Substitutions in a minibinder designed against an actinomycete acyl carrier protein

The starting design is a 94-residue minibinder that rests its second and third helices against an acyl carrier protein from Actinomycetes. Nothing here has been assayed: all structures and all effects on binding are a model's predictions.

Target sequence: MPESSDRAEVFEGLAHIISNILKIPLDRITEESRITDLALVESIKLLRIAGKMERQFGIELEDDVLFQKAPLGDIANEVVALRRAARDEQRSAA

Starting design: SKKKLFELMEKLLDYLEKYAKDPEDIEVTRRAKRLVATNPNADSEMAMYLYLIASQLFEHLAKKHGLEKLSDETIEVNKELRKAYKEFEEEENQ

Computed backbone of the complex, before any changes:
Amino acid sequence: MPESSDRAEVFEGLAHIISNILKIPLDRITEESRITDLALVESIKLLRIAGKMERQFGIELEDDVLFQKAPLGDIANEVVALRRAARDEQRSAA
Amino acid sequence: SKKKLFELMEKLLDYLEKYAKDPEDIEVTRRAKRLVATNPNADSEMAMYLYLIASQLFEHLAKKHGLEKLSDETIEVNKELRKAYKEFEEEENQ
Repeated sequence: MPESSDRAEVFEGLAHIISNILKIPLDRITEESRITDLALVESIKLLRIAGKMERQFGIELEDDVLFQKAPLGDIANEVVALRRAARDEQRSAA
Repeated sequence: SKKKLFELMEKLLDYLEKYAKDPEDIEVTRRAKRLVATNPNADSEMAMYLYLIASQLFEHLAKKHGLEKLSDETIEVNKELRKAYKEFEEEENQ
């Protein structure tokens, strides 16, 4: 299954978006990180992160996705699933 | 009370919407409005995050346009929101 390669790509993309917007080093961002712990009081930036994720991965996210205290690994899993659903819809329409 | 806090956050975001001109600001404002509208029963931690979003959006747009360019009504709602949040915080410490 190409799932592990796709997931690795997604997590790395998430980490870069977060690192760039929050100005934190990549090595502080792991799959066990919770974004609300990384952002602390910079809550408006979480909405910007969500928007960047949508554009980079071609998906639609619930507005509260980054406030749910889920580890980033779980968020990456959700992004992978949403990307696959979008791809499957394109194949079905074709 | 939490209900008054949410009413003021919605009111402030409605006023702020007319000052969001850049695509990113428009997107963040829309996400903030949806997030507040869909979480009326949010726990205290989520309520804090929502308050910070509204407050930080006010500060961001005030800096971008100049505080003097914002309507008196917008500035007054922001002051009312700060008072409502301070009361909310004091209730948590009891």

On binder helix 2, Glu24, Glu27, Arg31 and Arg34 meet charged target residues, while Val28 and Leu35 supply nonpolar packing. On helix 3, Met46, Tyr49 and Ile53 gather around target Phe67, Gln56 and Leu57 lie against target Ile44, and Glu45 pairs with target Lys69. All substitutions are in the binder, and each candidate is made from, and compared with, the best design so far.

(1) On this prediction, Val28Tyr would make binding weaker. Val28, in helix 2, sits against target Ile44, Leu47 and Arg48. Tyrosine keeps the contact with Arg48 and adds a hydrogen bond to it, but leaves both aliphatic residues. The new polar contact apparently does not repay the lost hydrophobic packing.

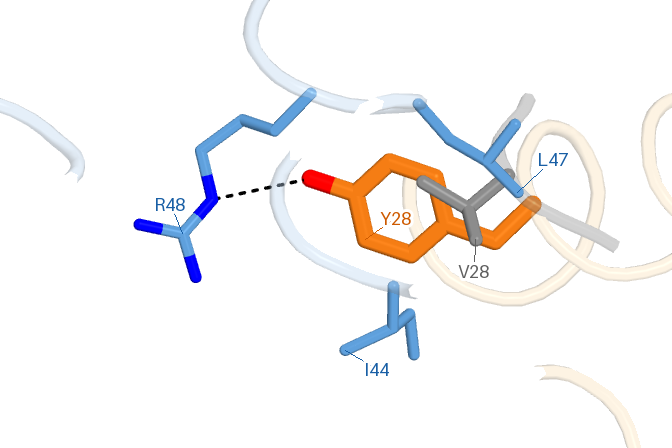
Val28Tyr, with the old side chain in gray, the new one in orange, and target Ile44, Leu47 and Arg48 in blue. Dashes in these pictures mark polar contacts in a single prediction; the text counts only contacts that most of the models share.

(2) The predicted effect of Leu35Glu on affinity is strongly detrimental. Leu35, in helix 2, lies against target Asp63, Asp64 and Phe67. The variant cannot be placed reliably on the target, so its contacts are unknown, but a carboxylate would plausibly be repelled by the aspartates and make a poor partner for the aromatic ring.

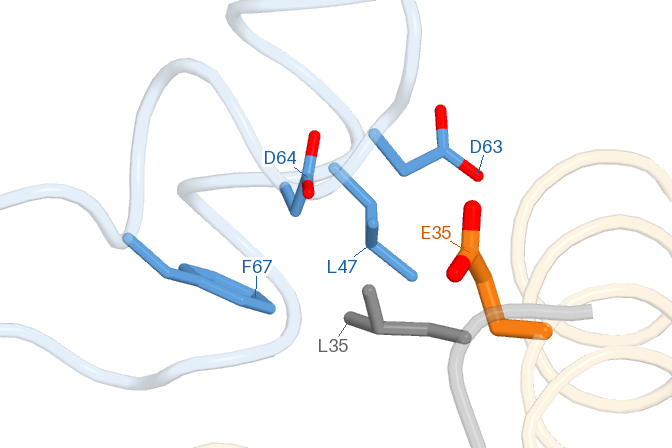
Leu35Glu, shown with target Leu47, Asp63, Asp64 and Phe67.

(3) The Ile53Phe substitution is predicted to reduce affinity for the target. Ile53, in helix 3, contacts target Ser43, Leu47 and Phe67, and phenylalanine reaches the same residues. The contacts therefore do not explain the loss, although the larger, flat ring may fit this space less well.

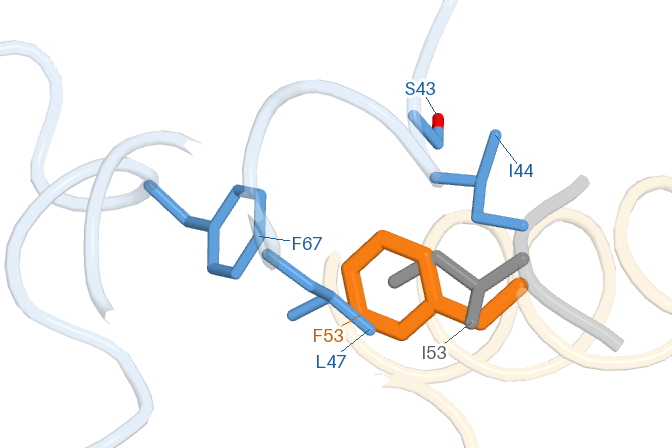
Ile53Phe, shown with target Ser43, Ile44, Leu47 and Phe67.

(4) If Leu52Tyr and Ile53Lys are made together, binding is expected to be much poorer. In helix 3, Leu52 only grazes target Ser43, whereas Ile53 is well seated. No dependable binding position emerges for the variant. Burying a charge beside target Leu47 and Phe67 is a plausible cost, but the two substitutions cannot be judged separately.

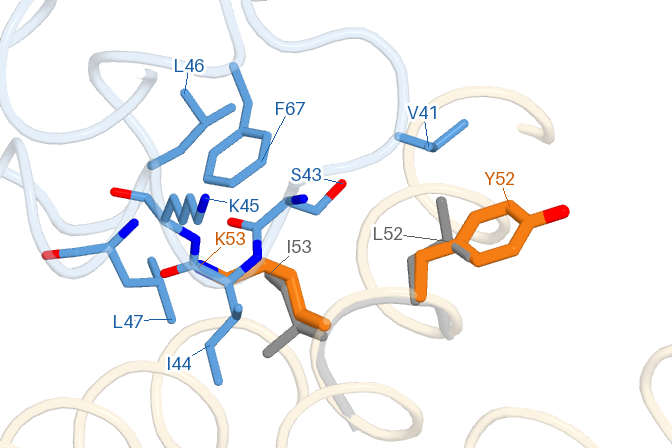
Leu52Tyr and Ile53Lys laid onto the earlier design's pose, with target residues including Val41, Ser43, Leu47 and Phe67.

(5) Val28Ala is computed to be unfavorable for binding. Alanine retains the contact with target Leu47 but no longer reaches Ile44 or Arg48. Taken with candidate 1, this suggests that valine's intermediate size lets it span Ile44 and Leu47, as neither the smaller nor the larger replacement does.

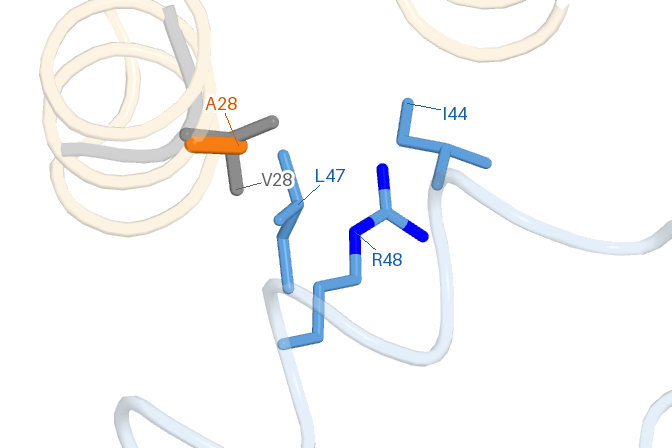
Val28Ala, shown with target Ile44, Leu47 and Arg48.

(6) As modelled, Leu35Asn would make binding much weaker. The variant's placement is uncertain, so there are no new contacts to compare with those of leucine. Asparagine is similar in size to leucine and uncharged, which suggests that polarity beside target Phe67 is costly even without the charge of candidate 2.

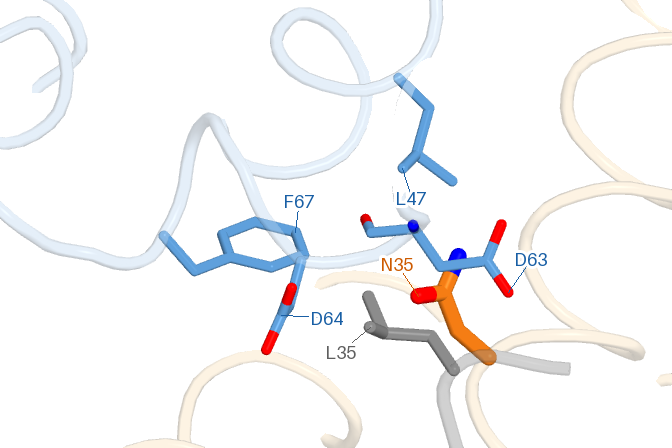
Leu35Asn, shown with target Leu47, Asp63, Asp64 and Phe67.

(7) The expected effect on affinity of Leu35Asn with His60Trp is detrimental. Leucine is again removed from beside target Phe67, while His60, in helix 3, has only a marginal contact with target Arg48 to lose. The decline is milder than with Leu35Asn alone, so tryptophan may compensate in part, but the modelled complex is too uncertain to show how.

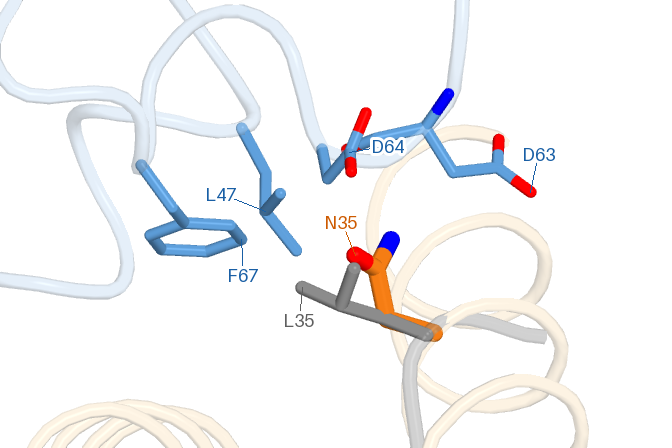
The Leu35Asn substitution of candidate 7, shown with target Leu47, Asp63, Asp64 and Phe67.

(8) The Leu35Tyr and Ile53Val substitutions together reduce predicted affinity for the target. Both original residues touch target Phe67, one from each helix, and the variant finds no well-defined position. Tyrosine may crowd the site and the shorter valine may leave a gap, but neither substitution is tested alone.

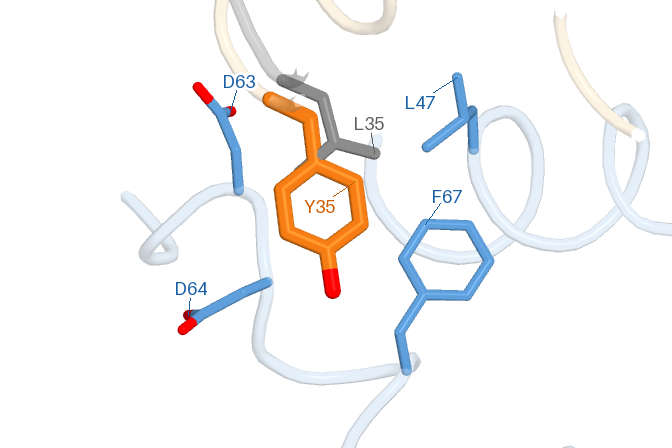
Leu35Tyr, shown with target Leu47, Asp63, Asp64 and Phe67.

(9) If Glu24Asp and Arg34Gly are made, binding is expected to be poorer. In helix 2, Glu24 forms a salt bridge with target Arg48, as Arg34 does with target Asp63. Afterwards, Asp24 merely brushes target Arg55 and Gly34 scarcely reaches Asp63. Either lost ion pair could matter, and glycine may also destabilize the helix.

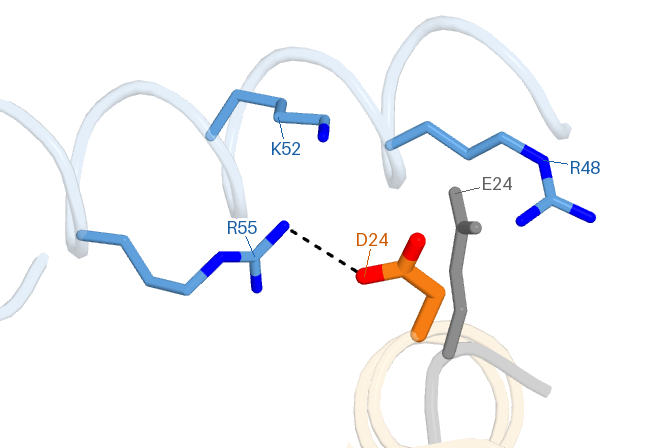
Glu24Asp, shown with target Arg48, Lys52 and Arg55.

(10) Arg31Asp is predicted to be strongly unfavorable for binding. Arg31, in helix 2, lies along target Leu47 and forms salt bridges with target Glu54 and Asp63. The variant yields no trustworthy arrangement of the complex. Reversing the charge between these acidic residues presumably turns attraction into repulsion.

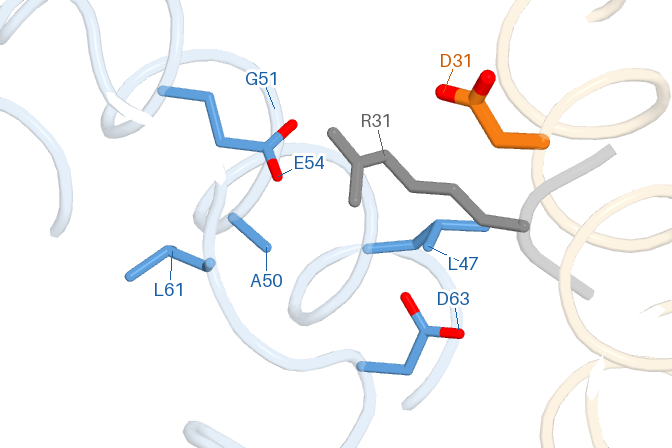
Arg31Asp, shown with target residues including Leu47, Glu54 and Asp63.

(11) On this prediction, Leu35Ser would make binding weaker. Serine keeps a faint contact with target Asp63 and loses Asp64 and Phe67. The penalty is smaller than for glutamate or asparagine alone, perhaps because a small polar group is easier to accommodate. Every replacement tried is consistent with a need for leucine's aliphatic packing here.

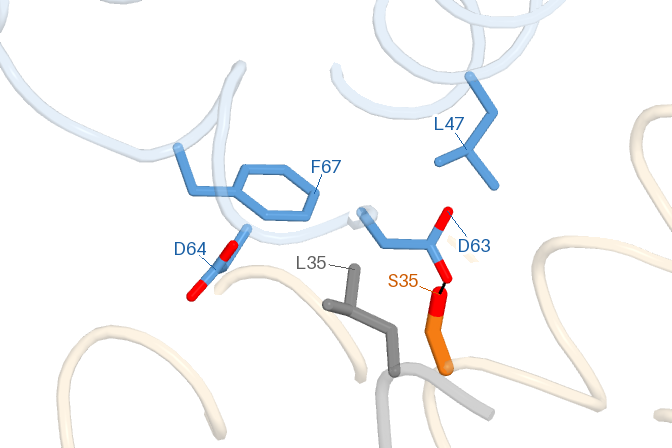
Leu35Ser, shown with target Leu47, Asp63, Asp64 and Phe67.

(12) The computed effect on affinity of Ala47Thr with Leu70Ile is beneficial. Binder position 47 is in helix 3 and position 70 is in a loop, and neither touches the target consistently before or after. The contacts do not account for the gain, which cannot be assigned to either substitution. Both are carried forward in the best design so far.

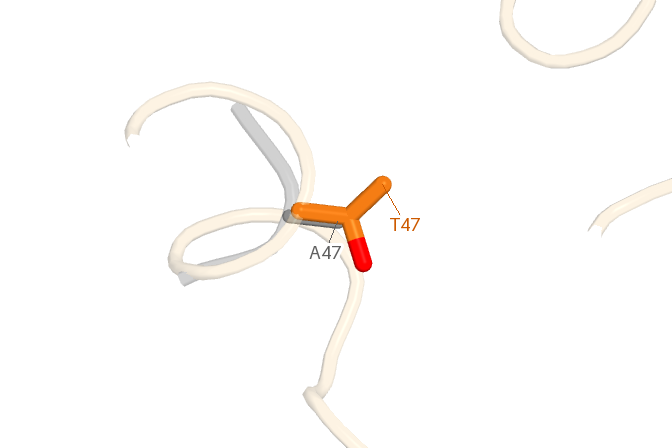
Ala47Thr, with no target residue near enough to be drawn.

(13) The Arg34Phe substitution is predicted to reduce affinity for the target greatly. Phenylalanine still rests against target Asp63 but cannot form arginine's salt bridge with it. Candidate 9 also loses this bridge, so the charge probably matters; the larger penalty here may reflect the added cost of covering a carboxylate with a nonpolar ring.

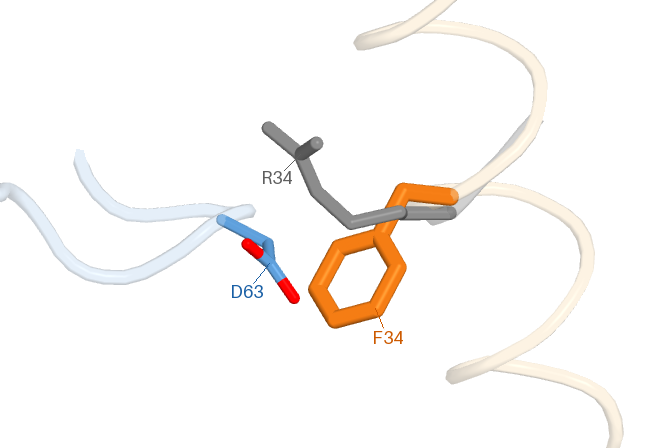
Arg34Phe, shown with target Asp63.

(14) If Arg31Tyr and Tyr49Glu are made, binding is expected to be much poorer. Tyr31 contacts target Leu47, Ala50 and Gly51 and hydrogen-bonds to Glu54, but arginine's salt bridges to Glu54 and Asp63 are gone. In helix 3, Glu49 keeps target Phe67, loses Thr36 and gains a hydrogen bond to Ser43. Binder Arg34 also abandons target Asp63 for Glu54 and Glu60, while binder Glu27 shifts from target Glu54 toward Gly51. Leaving Asp63 without its arginine partners may outweigh the new contacts, though either substitution could contribute.

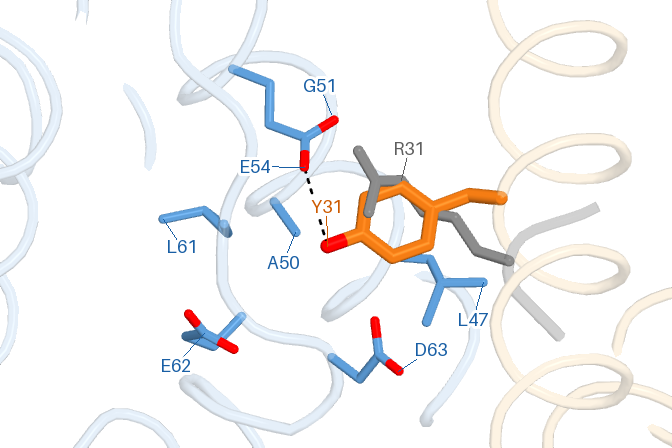
Arg31Tyr, shown with target residues including Leu47, Ala50, Gly51, Glu54 and Asp63.

(15) Glu27Tyr is modelled as favorable for binding. Glu27, in helix 2, pairs with target Arg55 but sits close to the like charge of target Glu54. Tyrosine gives up that salt bridge, lies against target Gly51 and Glu54, and hydrogen-bonds to Glu54 and the Gly51 backbone. Binder Arg31 also gains hydrogen bonds to the backbone of target Leu61 and Glu62. The benefit probably combines relief of repulsion with a ring covering the surface that glycine leaves open. The substitution is retained.

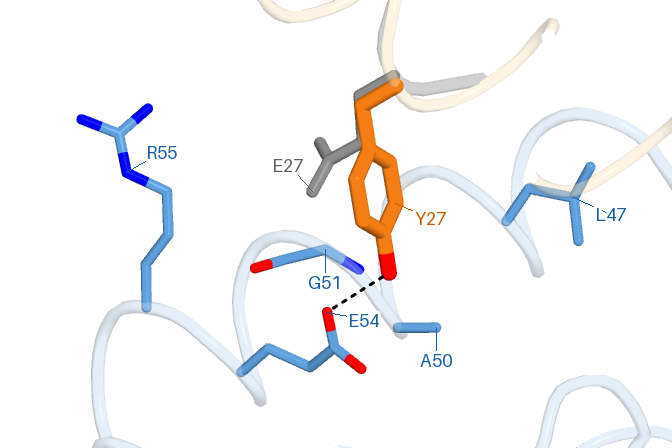
Glu27Tyr, shown with target residues including Gly51, Glu54 and Arg55.

(16) On this prediction, Tyr49His would make binding stronger. Tyr49 contacts target Thr36 and Phe67. Histidine leaves Thr36, keeps Phe67, and settles against target Ser43 with a hydrogen bond. A compact polar ring seems suited to a site between a hydroxyl and an aromatic group. Glutamate makes a similar bond in candidate 14, but its effect there is entangled with that of Arg31Tyr. Tyr49His joins the best design so far.

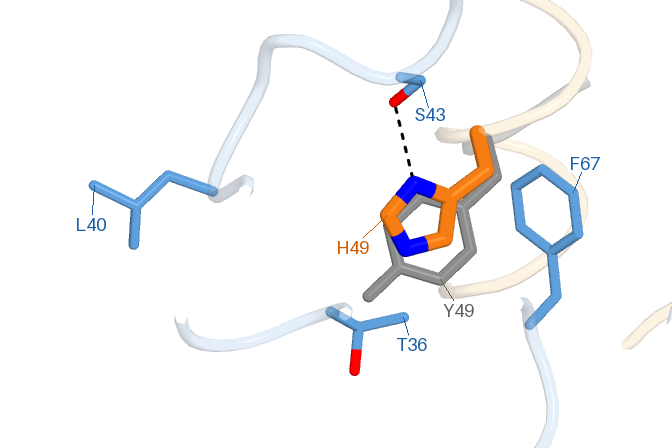
Tyr49His, shown with target Thr36, Leu40, Ser43 and Phe67.

(17) The predicted effect on affinity of Glu24Asp with Ile53Asn is detrimental. The salt bridge from position 24 moves from target Arg48 to Arg55, and binder Asp25 takes over Arg48. Asn53 keeps target Ser43 and Leu47 and hydrogen-bonds to the Ile44 backbone, but loses Phe67. Since charge pairing is only rearranged, lost hydrophobic packing is the likelier cause, although the substitutions are not isolated.

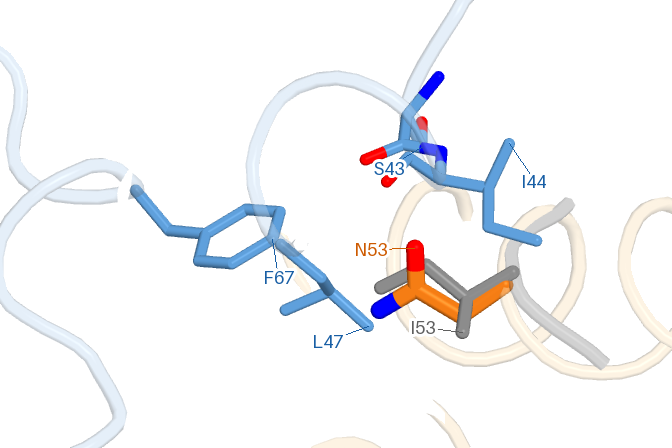
Ile53Asn, shown with target Ser43, Ile44, Leu47 and Phe67.

The best design overall is candidate 16, which carries Glu27Tyr, Ala47Thr, Tyr49His and Leu70Ile. It is predicted to bind far better than the starting design, and its interface is modelled with confidence.

Final design: SKKKLFELMEKLLDYLEKYAKDPEDIYVTRRAKRLVATNPNADSEMTMHLYLIASQLFEHLAKKHGLEKISDETIEVNKELRKAYKEFEEEENQ

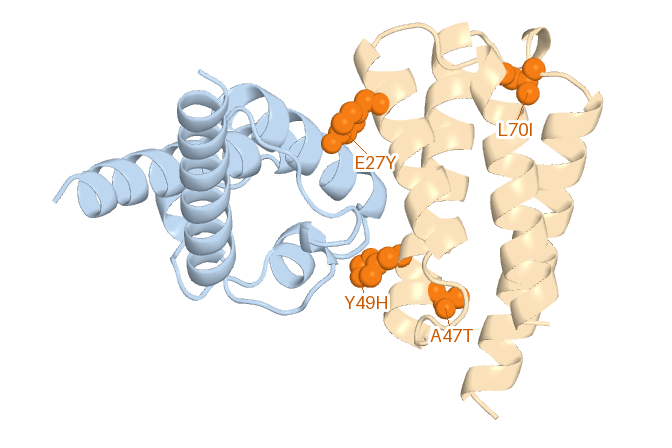
The final complex, with the target in pale blue, the binder in pale orange, and side chains that differ from the start as orange spheres.

The predictions favor a binder that covers target Ile44, Leu47 and Phe67 with closely fitted aliphatic side chains: valine at binder position 28, leucine at 35 and isoleucine at 53. Binder Met46 and Leu57 extend this patch, Gln56 hydrogen-bonds to the backbone of target Val41, Ser43 and Ile44, and Glu45 pairs with target Lys69, although none of these positions is varied.

Around that patch, the predictions favor arginines at binder positions 31 and 34, facing the acidic surface of target Glu54 and Asp63. They also favor a neutral tyrosine at 27 over target Gly51, and a histidine at 49 reaching target Ser43 and Phe67. Binder Glu24 complements target Arg48, though its own contribution is unresolved, and binder Thr47 and Ile70 are supported only as a pair. The changes to avoid are polar residues at 35, a much smaller or larger side chain at 28, an aromatic ring and probably polar groups at 53, and loss of positive charge at 31 or 34.